Fitting a nanobody to a mixed surface on ADP-ribose pyrophosphatase

How do you cover a surface where greasy and polar side chains sit side by side? Burying hydrocarbon pays, but pulling water away from an amide or a carboxylate has a cost. That is the problem our nanobody faces on the strands and loops of its target, ADP-ribose pyrophosphatase from Cytophagales. The structures and binding changes here all come from computation rather than measurement.

Here is the target: MEKQVEVTVSAIIFNSKHEVLLCQSSKWNNQWVIPGGHVEYSEKLEDALKREVLEETGLNVRDISIASLQESIDSDSFHQPRHMLFIDYFCNTDEVDVQLNDEADRFEWVD

And here is the starting binder: EVQLVESGGGLVQAGGSLRLSCVASGILNVAVIMAWYRQPPGNERDWVATIIVVDEFPADSVKGRFTVSRDNAKNTLYLQMNSLEPEDTATYYCWDFRHDIWGQGTLVTVSS

Computed backbone of the complex, before any changes:
């Protein structure tokens, strides 16, 4: 497998009440996380963000601005090392109905 | 590379207060999303609160009693726990979303 730098985008989504969307993964310890995923080849960062959020939550977002960029270069304890770029964005939604796909089990709008 | 170390736990009487610290090292940029979780004896780990930048988002069970803050100069996350109840007895862990890294935990015991 070719070595590559993996880029992910994640969304800090606020609704009109200024609550933030958290989603709970049933993986390890049912952690509360924000929606996101990998940027695909030839995909703009903001388009990846909109796509991942729509896929995972059914929400359309706007007012996208960068919150954070972090890098992780680590030896994977499994069987391959990873070089990751993590980009978090602030964004807003005017929609109220969340429809989760299989990435998360529960969601909450948290004040 | 990235490490989280909690401290400040101990024995406290019901109604009392404690302040927990979580010192982070090895983070290249200021961590945007961090959280506190707790594991009561013999139970599963429960979410306590998340901080996003400077905004805190506590779980309903601790809202109004616990507050989360950070000191970026010291790379330290704090959990201020007030009006403690025996049901708050647990090992408290800090968690960094970006690296999916946990600290070792610090035990809080609230006696009646």
């Amino acid at each position: 497998m070719e070595k590559q730098v993996e880029v992910t985008v994640s969304a800090i989504i606020f609704n009109s009440k200024h609550e933030v969307l958290l989603c709970q993964s049933s993986k390890w310890n049912n952690q509360w996380v924000i929606p996101g995923g990998h940027v695909e080849y030839s995909e703009k960062l903001e388009d990846a963000l909109k796509r991942e959020v729509l896929e995972e939550t059914g929400l359309n977002v706007r007012d996208i601005s960068i919150a954070s960029l972090q890098e992780s270069i680590d030896s994977d304890s499994f069987h391959q090392p990873r070089h990751m770029l993590f980009i978090d964005y602030f964004c807003n939604t005017d929609e109220v109905d969340v429809q989760l796909n299989d990435e998360a089990d529960r969601f909450e709008w948290v004040d | 590379e990235v490490q989280l170390v909690e401290s400040g736990g101990g024995l406290v009487q019901a109604g009392g207060s404690l302040r927990l610290s979580c010192v982070a090292s090895g983070i290249l940029n200021v961590a945007v999303i961090m959280a506190w979780y707790r594991q009561p004896p013999g139970n599963e780990r429960d979410w306590v609160a998340t901080i996003i930048v400077v905004d805190e988002f506590p779980a309903d069970s601790v809202k109004g009693r616990f507050t989360v803050s950070r000191d970026n100069a010291k790379n330290t996350l704090y959990l201020q726990m007030n009006s403690l109840e025996p049901e708050d007895t647990a090992t408290y862990y800090c968690w960094d979303f970006r690296h999916d890294i946990w600290g070792q935990g610090t035990l809080v015991t609230v006696s009646s």

We number each chain sequentially, without an antibody scheme. At the start, the binder's W47, I52 and F57 cover a hydrophobic patch that includes the target's I12, V20, L22 and V110, while CDR3 reaches from target Q31 to D88.

Our first mutant carries V53→A and F97→R, and its predicted affinity falls sharply. In the starting binder, V53 in CDR2 rests on target F90, and F97 in CDR3 on target V33 and I34. The mutant cannot be placed reliably, so we can only infer that trimming one greasy contact and charging another is costly.

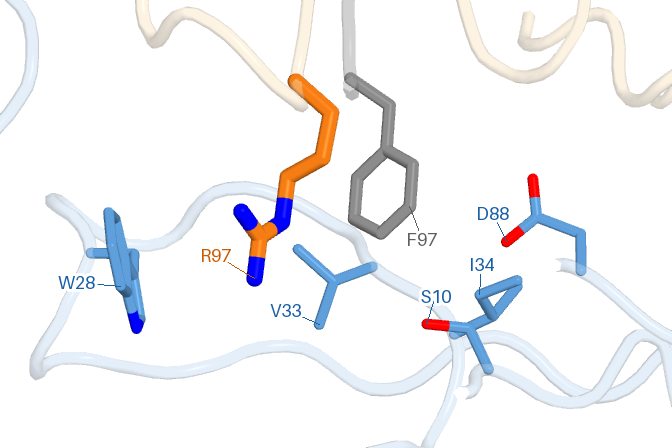
F97→R, with the old side chain gray, the new one orange, and target residues including V33, I34 and D88 blue. The close-ups each come from a single predicted structure, whose polar contacts are dashed; the text counts only contacts that most of the models share.

For the mutant with A31→L, E56→I and R98→L, we'd expect much weaker binding than the start's. Binder A31 and E56 only graze the target, but R98 lies against target Q70 and F86 and forms a salt bridge with D88. Losing those contacts may matter, though there is no dependable structure to check.

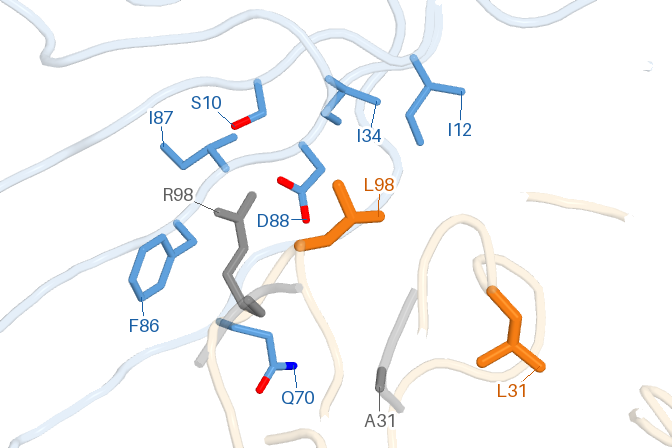
R98→L and A31→L near target Q70, F86 and D88.

Now V32→H and F57→A: predicted binding goes far down, and the binder's position becomes uncertain. Its V32 normally meets target S68, while F57 spreads over target V20, V110 and D111. Alanine's methyl group presumably cannot cover what a ring does.

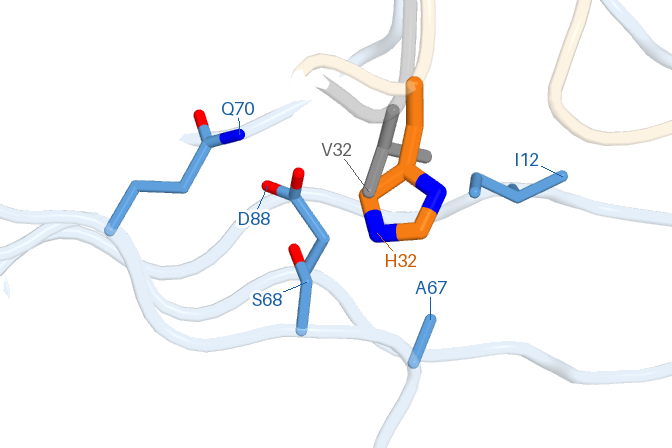
V32→H beside target A67, S68 and Q70.

Bearing N29→Y, F97→W and R98→Q, the binder is modelled to bind far less strongly. We replace a CDR1 asparagine that hydrogen-bonds to the backbone of target L69, enlarge the ring over target V33 and I34, and remove the charge facing target D88. No convincing complex emerges to tell these effects apart.

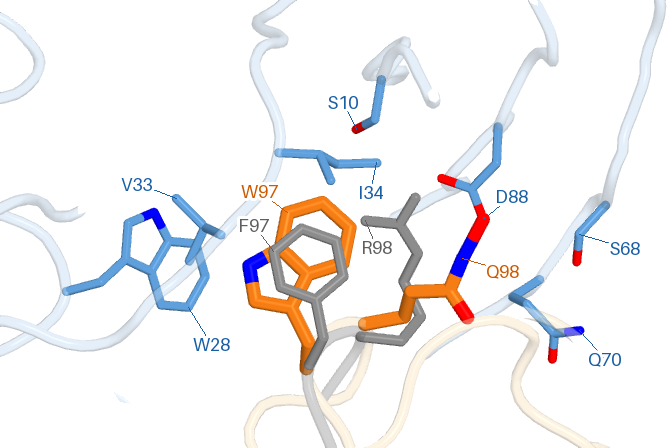
R98→Q and F97→W among target V33, I34, Q70 and D88.

With N29→L, F97→R and R98→K in place, the binder plausibly binds much worse, the prediction says, and finds no clear seat. Lysine keeps a positive charge for target D88, but leucine's side chain cannot hydrogen-bond to target L69, and arginine brings charge to a hydrophobic spot.

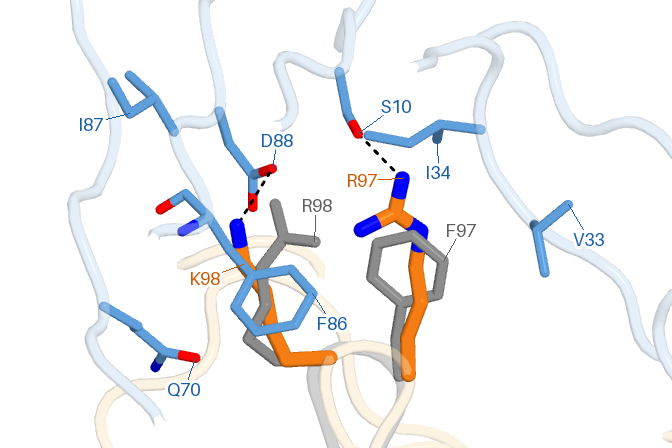
R98→K and F97→R with target V33, I34, F86 and D88.

Should the binder carry E56→I and D100→Y, its computed affinity will fall. Its position 56 skims target D111 either way. Binder D100 hardly reaches target Q31, whereas the tyrosine settles on target W28, but binder W47 loses target V110. A new contact need not mean a better interface.

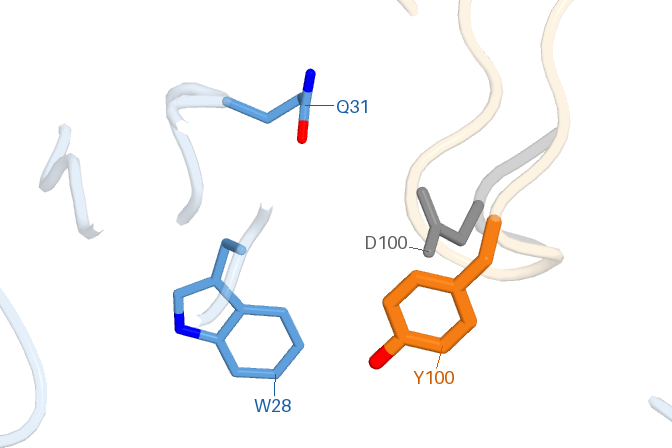
D100→Y beside target W28 and Q31.

For V32→H with F57→H, we'd expect weaker binding than the start's. Binder H32 reaches target Q70 as well as S68, and H57 keeps the phenylalanine's partners while hydrogen-bonding to the backbone of target D111. The cost may lie elsewhere: binder I52 loses target V20, and binder D60 approaches the like charge of target E108.

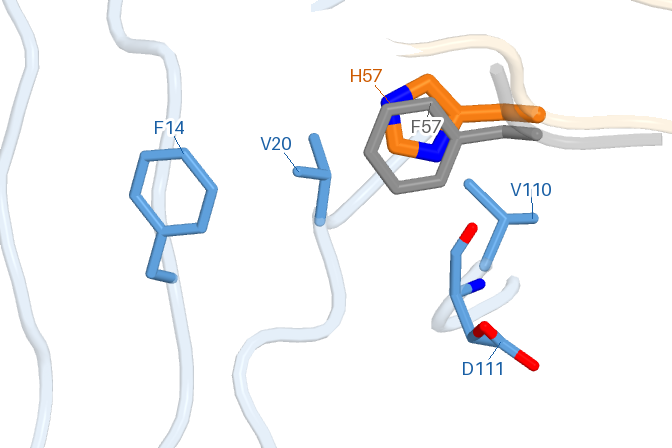
F57→H against target F14, V20, V110 and D111.

Next, N29→P and F97→L: predicted binding goes up. Proline gives up the hydrogen bonds to target L69 and Q70, and leucine keeps target V33 but not I34. The hydrogen bond to target Q31 passes from binder W95 to D100. These contacts don't explain the gain, though proline might stiffen CDR1 helpfully. We carry both mutations forward as the best design so far.

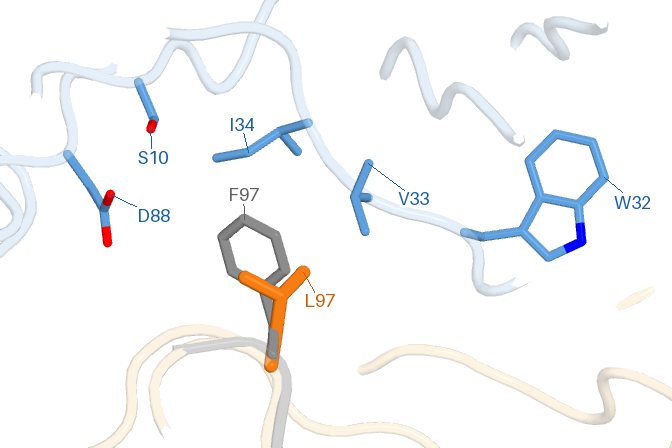
F97→L near target W32, V33 and I34.

Bearing V32→N and D100→K as well, that design is predicted to bind far less strongly, with no trustworthy placement. The valine against target S68 turns polar, and the aspartate that accepts a hydrogen bond from target Q31 becomes a longer, positive side chain. Either could be responsible.

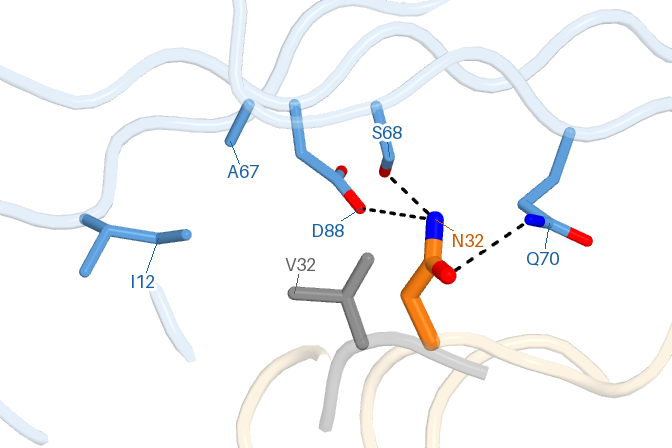
V32→N beside target A67, S68 and Q70.

With R98→P and D100→K in place, we again expect much worse binding. Binder R98 by now hydrogen-bonds to target S10 on top of its earlier contacts. Proline lacks that reach and constrains the backbone, while lysine puts the bond to target Q31 at risk. The resulting complex is too uncertain to inspect.

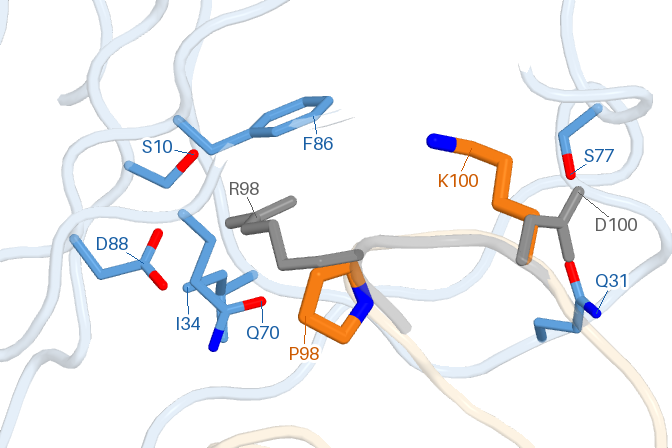
R98→P and D100→K, laid onto the earlier design's pose, near target S10, Q31 and D88.

Should the binder carry I52→F, E56→D and W95→F, its predicted affinity will drop steeply. Binder F52 adds target I34 to I12 and V20, D56 loses a faint touch on target D111, and F95 stays on target Q31. Meanwhile, binder V30 loses its backbone hydrogen bond to target Q70. Perhaps the bulkier F52 shifts the binder, but the contacts hardly explain so large a loss.

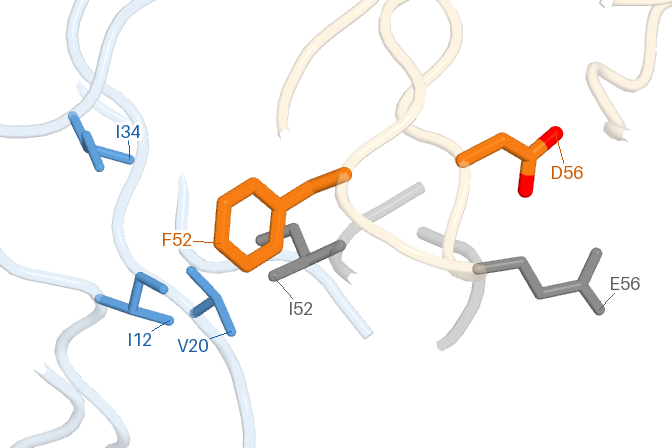
I52→F and E56→D with target I12, V20 and I34.

For the mutant with A31→F, P58→Y and R98→K, we'd expect binding far weaker than that of the best design so far. Two small residues at the fringe become aromatic, and lysine offers target S10 and D88 less hydrogen bonding than arginine can. Without a credible structure, crowding and lost bonds both remain guesses.

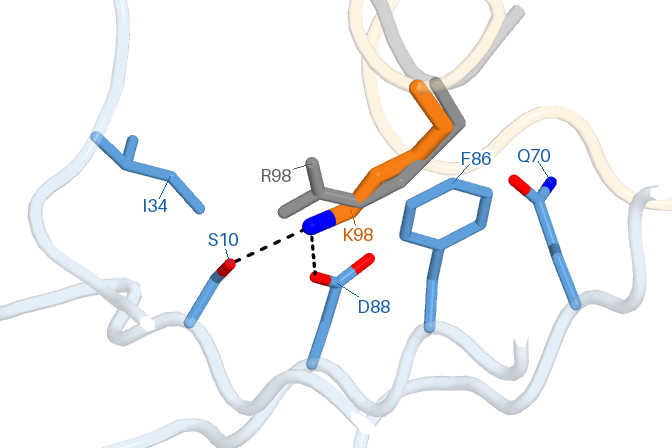
R98→K among target S10, Q70, F86 and D88.

Take A31→S, I52→Y and F57→P: computed binding is far down, with no settled arrangement. Binder A31 merely brushes target Q70, but I52 sits on target I12 and V20, and F57 now spans target F14, V20, V110 and D111. Adding a hydroxyl at one spot and removing a ring at the other probably spoils this largely greasy fit.

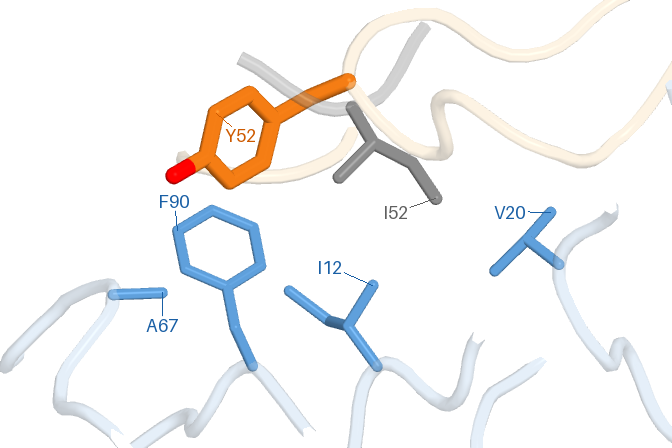
I52→Y, overlaid on the earlier design's pose, near target I12, V20 and F90.

Bearing V53→F, R98→F and D100→N, the binder is predicted to bind more strongly. Where its V53 has only a glancing contact with target F90, F53 lies against A67, S68 and F90. Binder F98 gives up the salt bridge and hydrogen bond, yet covers target S10, Q70, F86 and D88, and N100 keeps the hydrogen bond to target Q31. Binder V32 also moves from target S68 to Q70, and binder Y37 settles against target W32. Broader packing seems to outweigh the lost charge pair, though no one mutation can take the credit. All three join the best design so far.

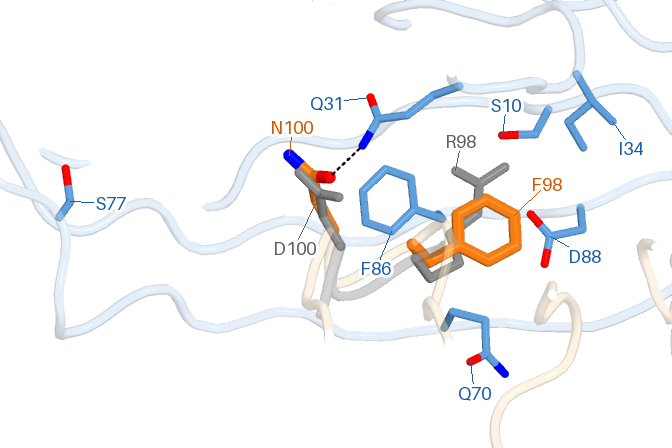
R98→F and D100→N with target S10, Q31, Q70, F86 and D88.

With I52→L, F57→L and F98→G added, the modelled binder binds much worse and has no reliable position. The leucines stay greasy but present different shapes around target V20, and glycine removes the whole ring from target Q70 and F86. Lost packing is the likely cause.

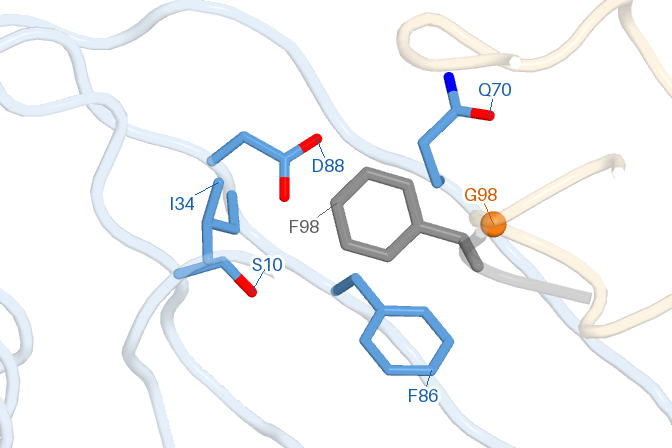
F98→G, set onto the earlier design's pose, near target Q70, F86 and D88.

Should the binder carry A31→L, I52→K and F57→M, its expected affinity will plunge. Leucine adds bulk near target Q70, lysine brings charge to target I12 and V20, and methionine replaces the flat ring on target F14 and V110. Burying a charge looks expensive, but we get no firm structure to confirm it.

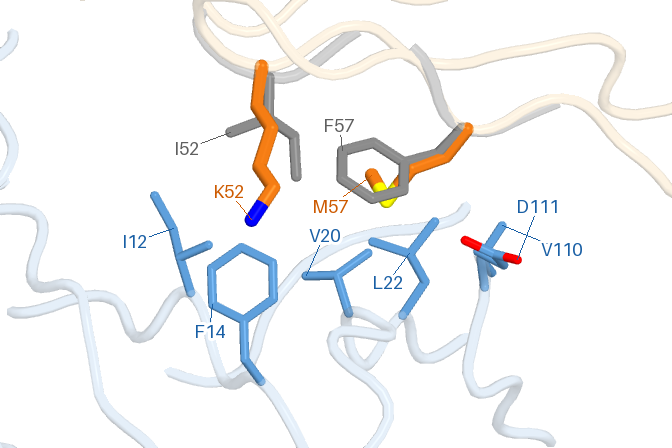
F57→M and I52→K, laid onto the earlier design's pose, against target I12, F14, V20 and V110.

For I33→V, L97→I and N100→Y together, we'd expect far weaker binding. The first two look mild, but alter the side chains resting on target I34 and V33, respectively. The third replaces the amide bonded to target Q31. The mutant cannot be positioned with confidence, which may mean this loop demands a close fit.

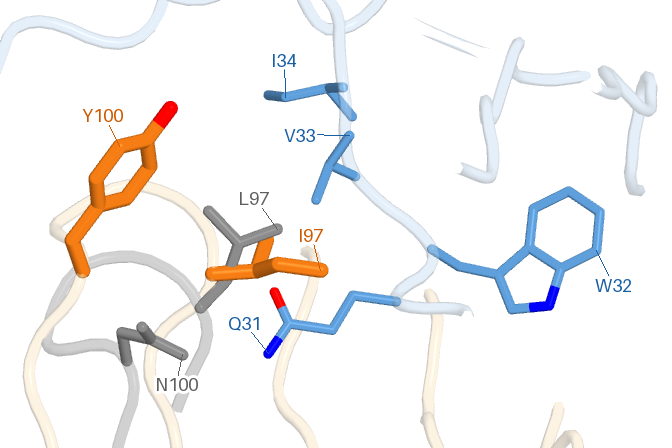
L97→I and N100→Y along target Q31, W32, V33 and I34.

Now V32→H and F98→K: predicted binding is down against the best design so far. Histidine adds target S68 to Q70. Lysine hydrogen-bonds to target S10, keeps F86 and restores the salt bridge with D88, but leaves Q70, and binder H99 loses its hydrogen bond to the backbone of target E71. The charge pair apparently does not repay the other changes.

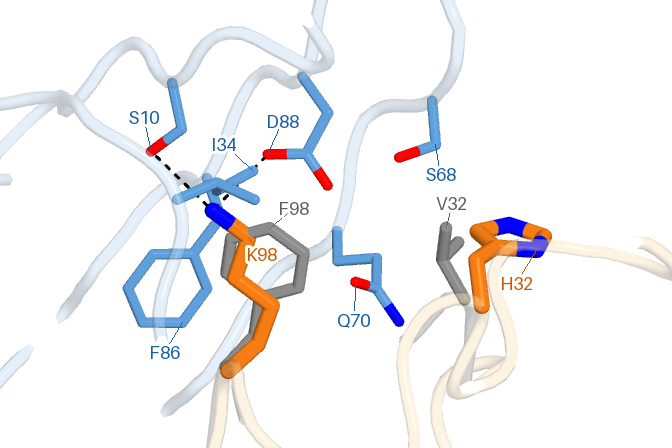
F98→K and V32→H near target S10, S68, Q70, F86 and D88.

Bearing V30→R, V32→H and F53→G, the binder is computed to bind far less strongly. Its R30 finds no lasting partner, H32 scarcely reaches target Q70, and G53 abandons target A67, S68 and F90. Binder F98 also loses target S10, and H99 lets go of target E71 and S72. New contacts from binder I33 to target I12 and binder W95 to target Q31 seem too little to compensate.

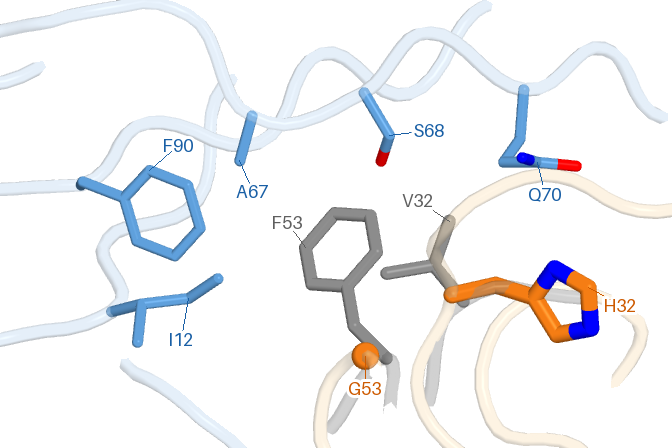
F53→G and V32→H beside target A67, S68, Q70 and F90.

So the best design overall carries N29→P, V53→F, F97→L, R98→F and D100→N. It is predicted to bind far better than the start, with moderate confidence in its modelled interface.

Here is its sequence: EVQLVESGGGLVQAGGSLRLSCVASGILPVAVIMAWYRQPPGNERDWVATIIFVDEFPADSVKGRFTVSRDNAKNTLYLQMNSLEPEDTATYYCWDLFHNIWGQGTLVTVSS

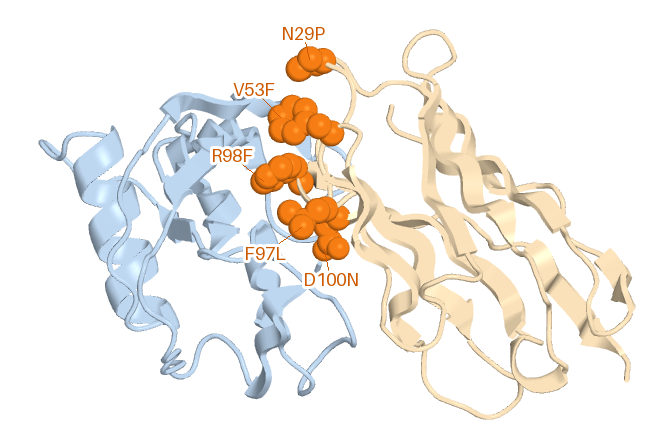
The whole final complex, with the target pale blue, the binder pale orange, and side chains that differ from the start as orange spheres.

What does this target want from a binder? The predictions favor broad, well-fitted hydrophobic cover. That means binder I52 on target I12 and V20, binder F57 over target F14, V20 and V110, and the framework's W47 on target L22, W32 and V110. They also favor phenylalanine at binder 53, against target A67, S68 and F90, and at binder 98, even beside the charged target D88.

Along the target's loop, they favor aliphatic side chains at binder 33 and 97, with binder W95 and W102 against target Q31. Hydrogen bonds complete the fit, from binder N100 to target Q31, and from binder Y37 and H99 to the target backbone at W32 and E71.

The predictions disfavor mutants that strip the rings from binder 53, 57 or 98, put charge at 52 or 97, enlarge 52, replace V32 with a polar residue, or put lysine or tyrosine at 100. Every mutation here comes with others, so these preferences are inferences from combinations. Judge each new hydrogen bond or salt bridge by what the rest of the interface gives up for it.